# Antibody Fv design against an actinomycete plasmid activator

The Fv covered a surface made mostly of loops on the plasmid replication, integration and excision activator from Actinomycetes, where a hydrophobic patch lay beside a stretch rich in prolines and charged residues. All structures were predicted, and the effect of each replacement was computed rather than measured.

Target sequence: MAIQKGHRFPMEHADAFPRGLMLLGPIGPDMEFERPNVQKADPATGLRQWAGAVSDPDEPKAKRASFVVTFLAEVQPVPSTPELVAGSGIRMIELEGLTAEPRRMGQGEYTYVGYVYRATGIRGDVNSPAPVSKSSSAPRGETVKAGA

Starting Fv: VH: DVQLQESGPSLVKPSQTLSLTCSVTGDSITDNIWSWIRKFPGNRLEYMGFVALDGRTSYNPSLKSRISITRDTSKNQYYLDLNSVTTEDTATYYCANFFGDYWGQGTLVTVSA VL: DIVLTQSPATLSVTPGNSVSLSCRASQSVSSPLHWYQQKSHESPRLLIKYASTLLSGIPSRFSGSGSGTDFTLSINSVETEDFGMYFCQQLGKLPLTFGGGTKLEIK

Modelled complex:
């Protein structure tokens, strides 16, 4: 069975954003265009949609460094990480349930394959259950010691 | 393409308020964090402050309560007001985004009697 | 305030030679440090973000390195278009600050 149009490819946050991802301000409700008092619901899951502006510090093209992530959640995601610069609203975040959907973007002769990024939450969200113990983390990424 | 352009008076008298406008095209003003920066004679740059996506502002303490940064989303513009200027406020004023990817051309403002 | 001290203040170089420009912070910068070029009558141009990330469209002869308090901008085989002022900026602690600049000029 072939991959269907609109398929949402699961991704690990660390694979998509190896130098992290900055949330640039509050995550707000994503409202319907024709009914601006009605928050969009995701047709695949039925969950409410929220929008967050983000920036990838590793992206060398300024035009592509900032984009919007759509959050699928019943409650507004609220990150618990500290502001990177006090008063800026900028916070480093880790996305949970991240997917990427390829989509044709641009107009006319300037079309390209872009991605719609969706997440189900943010690690350590103020509105989420307490995080699990981290005693099981695997920090020994050490391979071989150099024989110098 | 994102473009920024400063506008406002080139000459301001001491004790008056310096008021500048930054017009932004190619991006929505609500999708970035916007800054004012000035360059004094002698090539010294000073970061004046910014307005965040949610409208909160942060100002350089050296400017105390003399500075105000505001924005008008319907015009896609943001503004600098600097009160009680002196000749020491003579500088080239730039608008820019917080991360420094986009800068206006700069506008020289002279404070002189 | 974090003071960024750039040295030398002026660096005279013959085109084709390589140079290194220093930016030293008065306390550790836990957030990104950026490098800008500014030519006469132009606005600053971002060259390097987050100490070492070269922006698209900037020649590969430019590179950035360093961490903590000591940062370096390197230019391999300087070209005549590279002459001008170079500034570092820290974006980690309020107030955000710039270095005093290094003037790169023809020898």
């Amino acid at each position: 069975m072939a991959i269907q149009k609109g398929h949402r490819f699961p991704m690990e946050h660390a694979d998509a954003f190896p130098r992290g991802l900055m949330l640039l301000g509050p995550i707000g409700p994503d409202m319907e265009f024709e009914r601006p008092n009605v928050q969009k619901a995701d047709p695949a899951t039925g969950l409410r949609q929220w929008a967050g502006a983000v920036s990838d510090p590793d992206e060398p093209k300024a035009k592509r460094a900032s984009f919007v992530v759509t959050f699928l959640a019943e409650v507004q995601p609220v990150p618990s990480t500290p502001e990177l610069v006090a008063g800026s609203g900028i916070r480093m975040i880790e996305l949970e349930g991240l997917t990427a959907e390829p989509r044709r973007m641009g107009q006319g002769e300037y079309t390209y394959v872009g991605y719609v990024y969706r997440a189900t939450g943010i690690r350590g969200d103020v509105n989420s259950p307490a995080p699990v113990s981290k005693s099981s983390s695997a920090p020994r990424g050490e391979t071989v010691k150099a024989g110098a | 393409d994102v473009q920024l352009q400063e506008s406002g008076p080139s000459l301001v008298k001491p004790s008056q308020t310096l008021s500048l406008t930054c017009s932004v095209t190619g991006d929505s003003i609500t999708d970035n964090i916007w800054s004012w920066i000035r360059k004094f004679p002698g090539n010294r740059l000073e970061y004046m402050g910014f307005v965040a996506l949610d409208g909160r502002t942060s100002y350089n303490p050296s400017l105390k309560s003399r500075i105000s940064i505001t924005r008008d989303t319907s015009k896609n513009q943001y503004y600098l007001d600097l009160n009680s200027v002196t000749t020491e406020d003579t500088a080239t004023y730039y608008c820019a985004n917080f991360f420094g990817d986009y800068w206006g051309q700069g506008t020289l403002v002279t404070v002189s009697a | 305030d974090i003071v960024l001290t750039q040295s030398p203040a002026t660096l005279s170089v013959t085109p084709g030679n390589s140079v290194s420009l220093s930016c030293r912070a008065s306390q550790s910068v836990s957030s990104p440090l950026h490098w800008y070029q500014q030519k006469s009558h132009e606005s600053p141009r971002l060259l390097i973000k987050y100490a070492s990330t070269l922006l698209s469209g900037i020649p590969s002869r430019f590179s950035g390195s360093g961490s903590g308090t000591d940062f370096t901008l390197s230019i391999n085989s300087v070209e005549t278009e590279d002459f001008g002022m170079y500034f570092c900026q820290q974006l980690g602690k309020l107030p955000l600050t710039f270095g005093g600049g290094t003037k790169l000029e023809i020898k």

Numbering is sequential along each chain. Antibody residues are marked VH or VL, and all others belong to the target. Each variant was made from, and compared with, the best design so far, called the parent sequence.

1. Changing VH alanine 52 to threonine and VL serine 56 to isoleucine lowered predicted affinity. In CDR-H2, VH Thr52 lay against Ser88 as the alanine had. In CDR-L2, VL Ile56 kept the backbone hydrogen bond to Pro60 and the contact with Lys61, and added packing against Pro60. Elsewhere, contacts were gained at Ala62 and Lys63 and lost at Ala86 and Gly87. Neither replacement could be blamed alone.

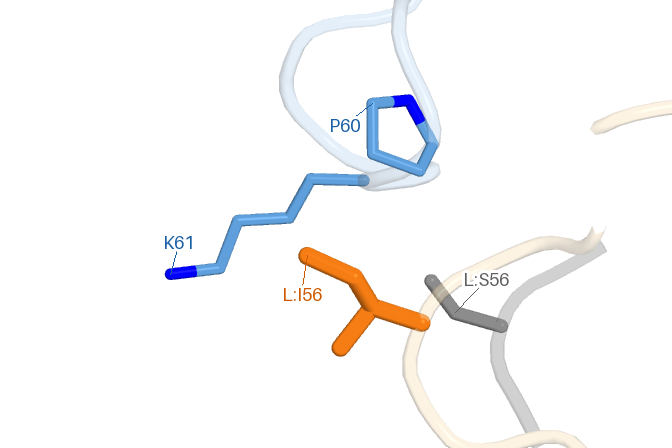
VL serine 56 to isoleucine, with the old side chain gray, the new one orange, and target Pro60 and Lys61 blue. Here and below, any dashes link polar atoms that lie close in one sampled model; only those that persist from model to model count as bonds in the text.

2. The variant with VL lysine 49 to isoleucine and VL serine 52 to asparagine ranked far lower. It could not be placed reliably on the target. In the parent sequence, the framework residue VL Lys49 hydrogen-bonded to the Glu59 backbone, while VL Ser52 in CDR-L2 only grazed Arg19. An isoleucine side chain cannot donate that bond, which may have contributed.

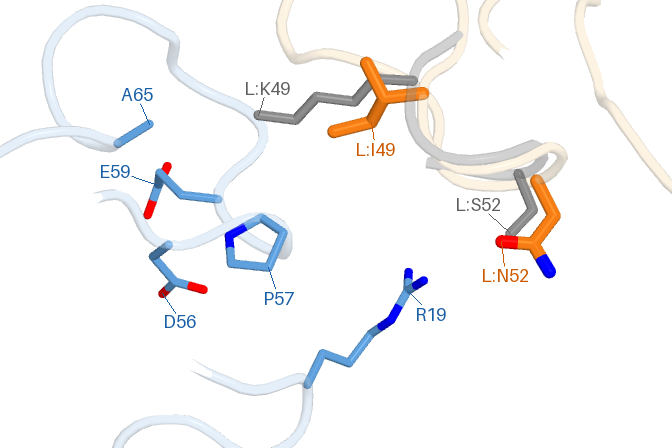
VL lysine 49 to isoleucine and VL serine 52 to asparagine, overlaid on the parent pose near Arg19, Pro57 and Glu59.

3. A single replacement, VH aspartate 101 to glutamate, raised predicted affinity and was carried forward. This CDR-H3 residue rested on Ala62 both before and after. Its neighbor VH Tyr102 gained a hydrogen bond to the Lys63 backbone, and VL Lys49 came against Pro57. The longer side chain, with the same charge, may have let nearby residues settle more favorably.

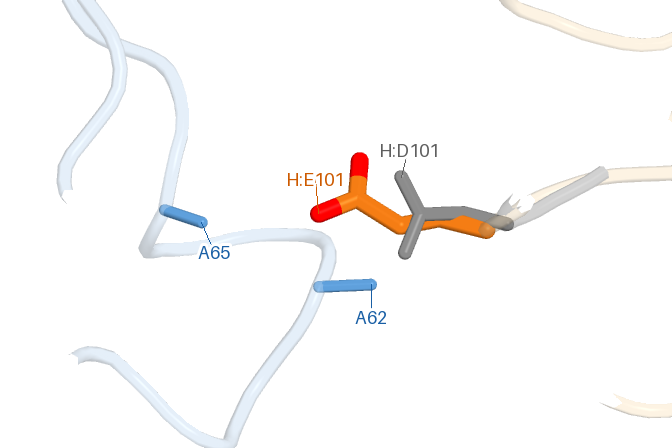
VH aspartate 101 to glutamate, beside Ala62 and Ala65.

4. With VH phenylalanine 50 to methionine and VH aspartate 54 to serine, predicted affinity was much lower. Both sat in CDR-H2. The phenylalanine ring had covered Gly87 and Ser88, but methionine reached only Ser88, and serine scarcely met Pro26, where the aspartate had packed. VH Ala52 also lost Ser88 and VL Leu94 lost Ala86, suggesting a looser fit along that target loop.

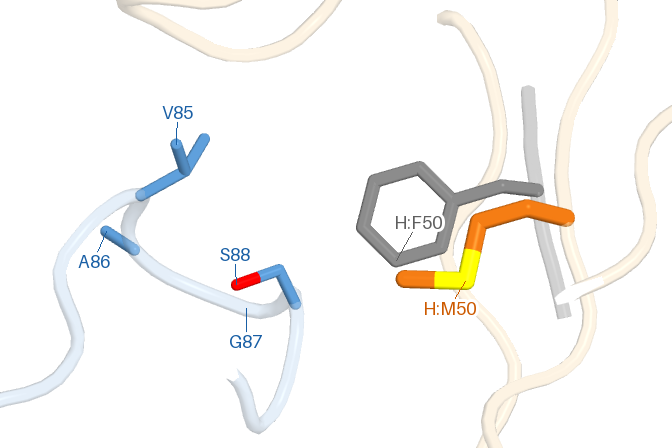
VH phenylalanine 50 to methionine, beside the loop from Val85 to Ser88.

5. Returning VH glutamate 101 to aspartate while changing VL leucine 55 to valine gave a lower rank. VH Asp101 still met Ala62, and VL Val55 in CDR-L2 only brushed Pro60, as the leucine had. VL Lys49 shifted its packing from Pro57 to Pro60. Undoing the earlier gain was a plausible cause, and the valine's own effect was unresolved.

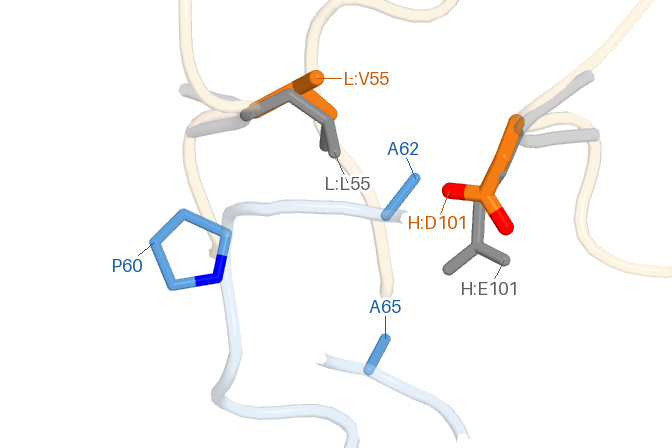
VH glutamate 101 to aspartate and VL leucine 55 to valine, with Pro60, Ala62 and Ala65.

6. Pairing VH phenylalanine 99 to aspartate with VL leucine 55 to valine lowered predicted affinity sharply. From CDR-H3, VH Phe99 had packed against the hydrophobic patch of Met22, Leu24 and Ile90. Aspartate made only glancing contact with Met22 and Ser55, and VL Val55 stayed at the fringe of Pro60. Putting a small charged group in place of a ring on this nonpolar surface probably accounted for much of the loss.

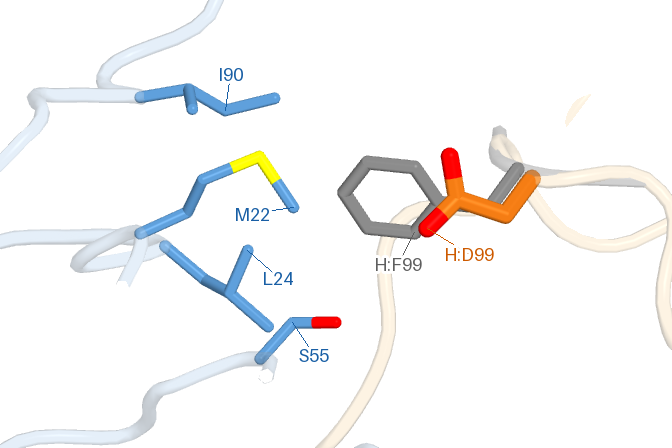
VH phenylalanine 99 to aspartate, facing Met22, Leu24, Ser55 and Ile90.

7. The combination of VH arginine 56 to tyrosine and VL leucine 55 to valine ranked far lower. No dependable pose emerged, so its contacts were unknown. VH Arg56 in CDR-H2 had formed a salt bridge with Glu83 and lain against Gly87. Neutral tyrosine could not supply that charge pairing, a possible cause that could not be separated from the valine.

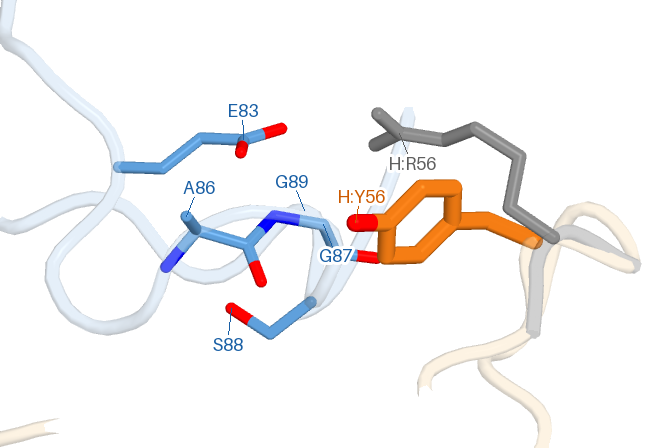
VH arginine 56 to tyrosine, overlaid on the parent pose near Glu83 and Gly87.

8. On its own, VL leucine 55 to glutamate gave much lower predicted affinity. Where leucine had hardly reached Pro60, glutamate packed against Lys61 and formed a salt bridge with it. However, VH Glu101 and VH Tyr102 moved their packing from Ala62 to Lys61 and Ala65, respectively. VH Arg56 lost Gly87, and VH Asp31 gained a backbone hydrogen bond to Ser66. The new bonds apparently did not repay the rearrangement or the cost of taking a charge out of water.

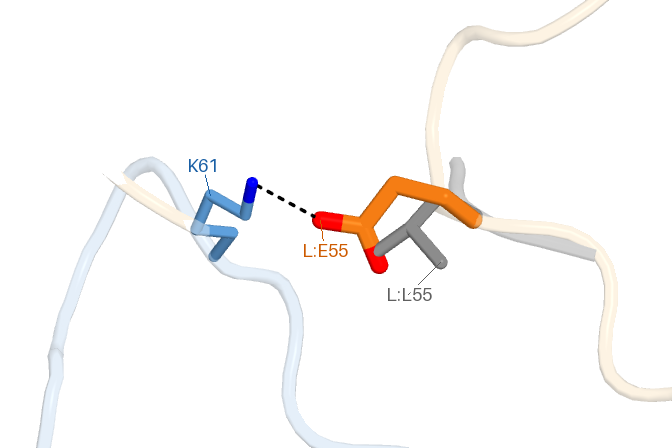
VL leucine 55 to glutamate near Lys61, with the parent Fv overlaid on the variant's pose.

9. Changing VL lysine 49 to arginine and VL tyrosine 50 to valine put the variant far below the parent sequence. Arginine kept the hydrogen bonds to the Asp56 and Glu59 backbones and added one to Pro57. In CDR-L2, valine preserved a backbone hydrogen bond to Arg19 but lost the tyrosine's contacts with Met22 and Pro57. That missing packing may have outweighed the extra bond.

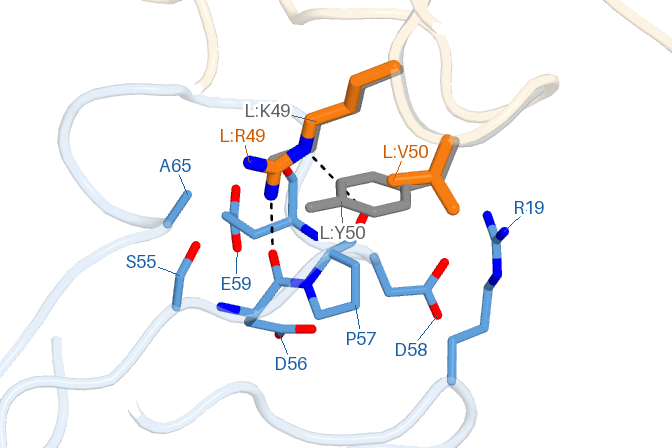
VL lysine 49 to arginine and VL tyrosine 50 to valine, with Arg19, Asp56, Pro57 and Glu59.

10. With VL tyrosine 50 to aspartate alone, predicted affinity was far lower. Aspartate only skimmed Arg19 and Pro57, giving up the backbone hydrogen bond and the packing against Met22 and Pro57. VH Glu101 also left Ala62. No salt bridge formed with Arg19, and the position appeared to need nonpolar bulk more than a complementary charge.

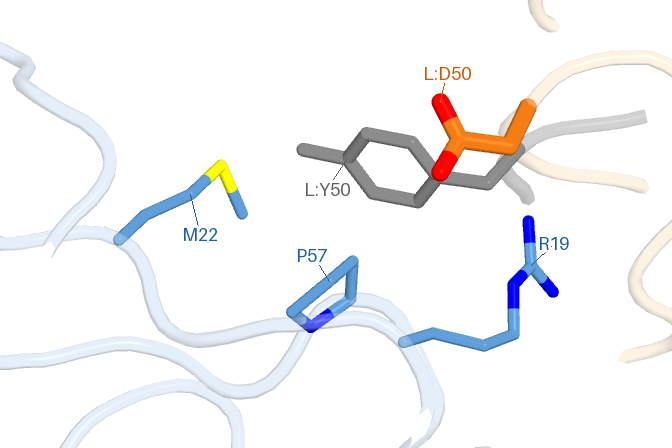
VL tyrosine 50 to aspartate, beside Arg19, Met22 and Pro57.

11. Together, VH tyrosine 102 to leucine and VL serine 31 to aspartate left predicted affinity about the same, and neither was kept. The leucine in CDR-H3 met Ala65, losing the tyrosine's packing against Ala62 and its hydrogen bonds to the Ala62 and Lys63 backbones. In CDR-L1, where serine had made no consistent contact, VL Asp31 formed a salt bridge with Arg19. This and added contacts at Pro60, Ala65 and Ser66 may have balanced the losses.

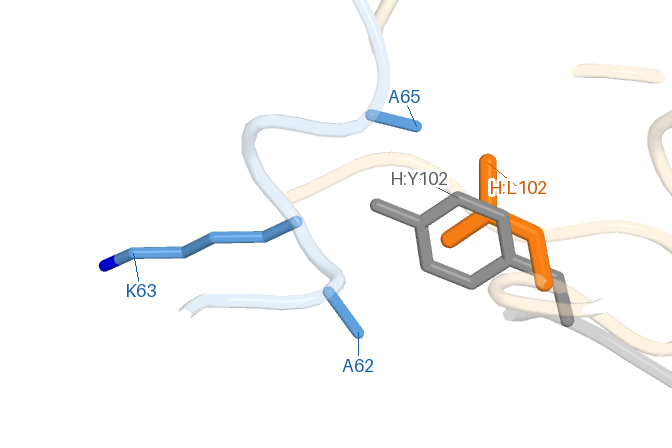
VH tyrosine 102 to leucine, with Ala62, Lys63 and Ala65.

12. The variant carrying VH phenylalanine 99 to tyrosine and VL tyrosine 50 to arginine ranked much lower. Its placement was too uncertain to show contacts. Both original rings had leaned on Met22, so a new hydroxyl and a positive charge may each have suited that nonpolar area poorly. The arginine might also have been repelled by Arg19.

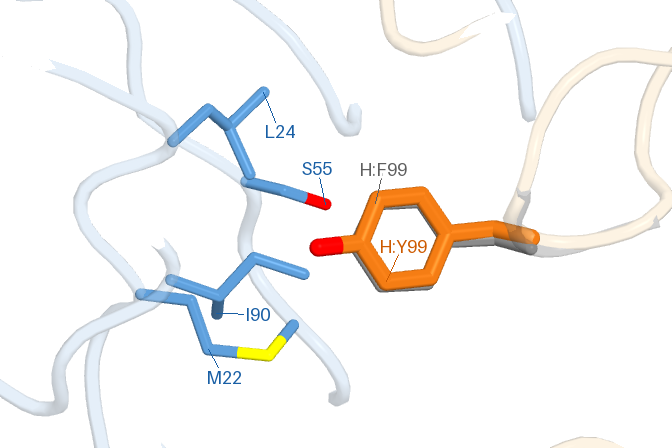
VH phenylalanine 99 to tyrosine, overlaid on the parent pose near Met22, Leu24 and Ile90.

13. With VH aspartate 31 to arginine and VL leucine 55 to methionine, the variant ranked higher and became the parent sequence. In CDR-H1, aspartate had only grazed Leu24, whereas arginine packed against Val68 without forming a salt bridge. Methionine turned a marginal contact with Pro60 into proper packing while staying uncharged. Longer reach may have helped at either position.

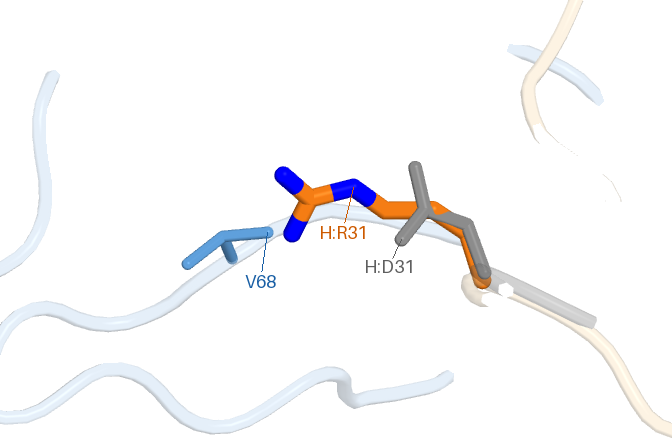
VH aspartate 31 to arginine, beside Val68.

14. Changing VH phenylalanine 98 to tryptophan and VL tyrosine 50 to isoleucine left the rank essentially unchanged, so the parent sequence stayed. The larger CDR-H3 ring retained Val85 and Ile90 and also reached Ser88. CDR-H2 lost packing at Gly87 and Ser88, while VL Leu94 gained Gly87. VL Ile50 lost the backbone bond to Arg19 but, unlike valine or aspartate, stayed against Pro57. Either isoleucine was tolerated or tryptophan offset its cost.

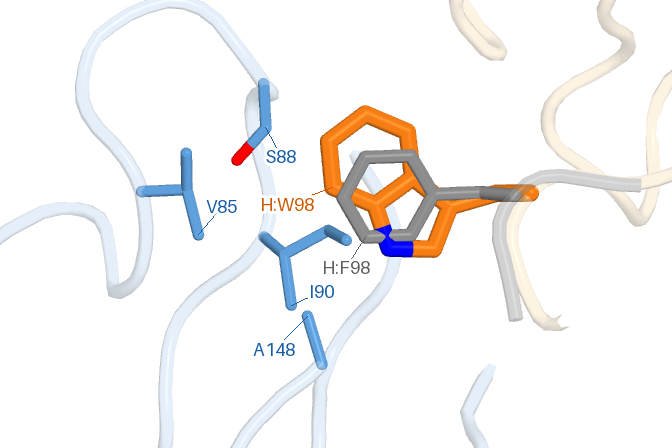
VH phenylalanine 98 to tryptophan, with Val85, Ser88 and Ile90.

15. The replacements VH leucine 53 to valine and VL proline 32 to leucine raised predicted affinity, and both were kept. VH Val53 in CDR-H2 held Leu24 but let go of Gly25. In CDR-L1, where proline had lacked a stable contact, VL Leu32 packed against Leu84. VL Leu94 gained Gly87, while VH Phe50 and VH Ala52 lost their packing on that loop. The new hydrophobic pairing may have outweighed those losses, though neither replacement was tested alone.

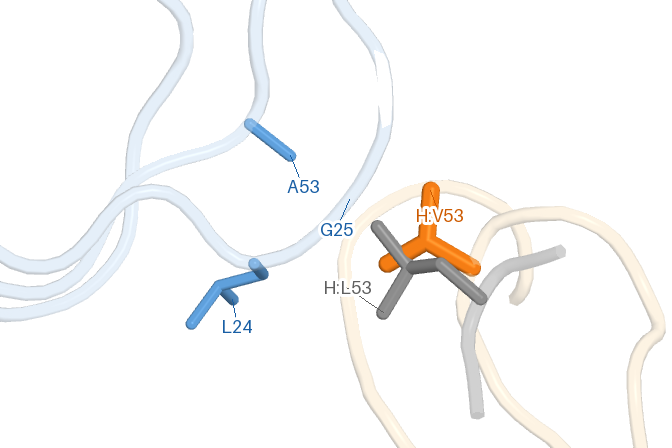
VH leucine 53 to valine, beside Leu24, Gly25 and Ala53.

Variant 15 was the best overall and ranked far higher than the starting Fv. It carried VH aspartate 31 to arginine, VH leucine 53 to valine, VH aspartate 101 to glutamate, VL proline 32 to leucine and VL leucine 55 to methionine. Its interface was predicted with confidence.

Final Fv: VH: DVQLQESGPSLVKPSQTLSLTCSVTGDSITRNIWSWIRKFPGNRLEYMGFVAVDGRTSYNPSLKSRISITRDTSKNQYYLDLNSVTTEDTATYYCANFFGEYWGQGTLVTVSA VL: DIVLTQSPATLSVTPGNSVSLSCRASQSVSSLLHWYQQKSHESPRLLIKYASTLMSGIPSRFSGSGSGTDFTLSINSVETEDFGMYFCQQLGKLPLTFGGGTKLEIK

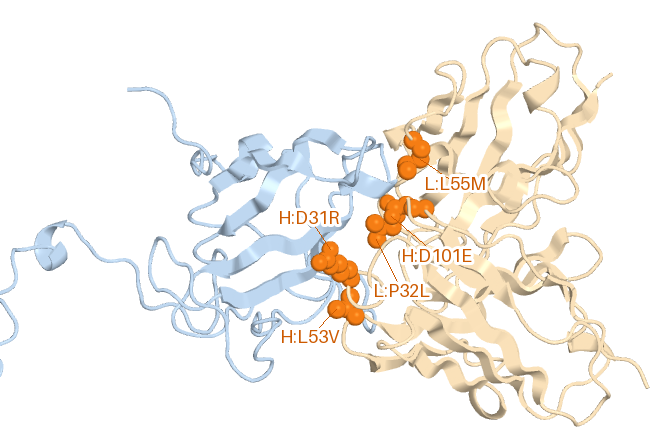
The final complex, with the target pale blue, the Fv pale orange and the side chains that differ from the start as orange spheres.

Against this target, the predictions favored a nonpolar center, with VH Phe99 on Met22, Leu24 and Ile90, an aromatic residue at VH 98, and tyrosine or perhaps isoleucine at VL 50 against Pro57. Around it, they favored side chains long enough to reach further nonpolar surface: VH Arg31 to Val68, VL Leu32 to Leu84 and VL Met55 to Pro60, although each arrived as part of a pair. Glutamate was preferred to aspartate at VH 101. In the final model, VL Lys49, VL Ser56, VH Arg56 and VH Tyr102 hydrogen-bonded to the target backbone. The predictions disfavored variants that put charge at VH 99, VL 50 or VL 55, removed it from VL 49 or VH 56, or trimmed VH 50 and VH 54 together. An added salt bridge or hydrogen bond did not reliably raise predicted affinity when existing packing was lost.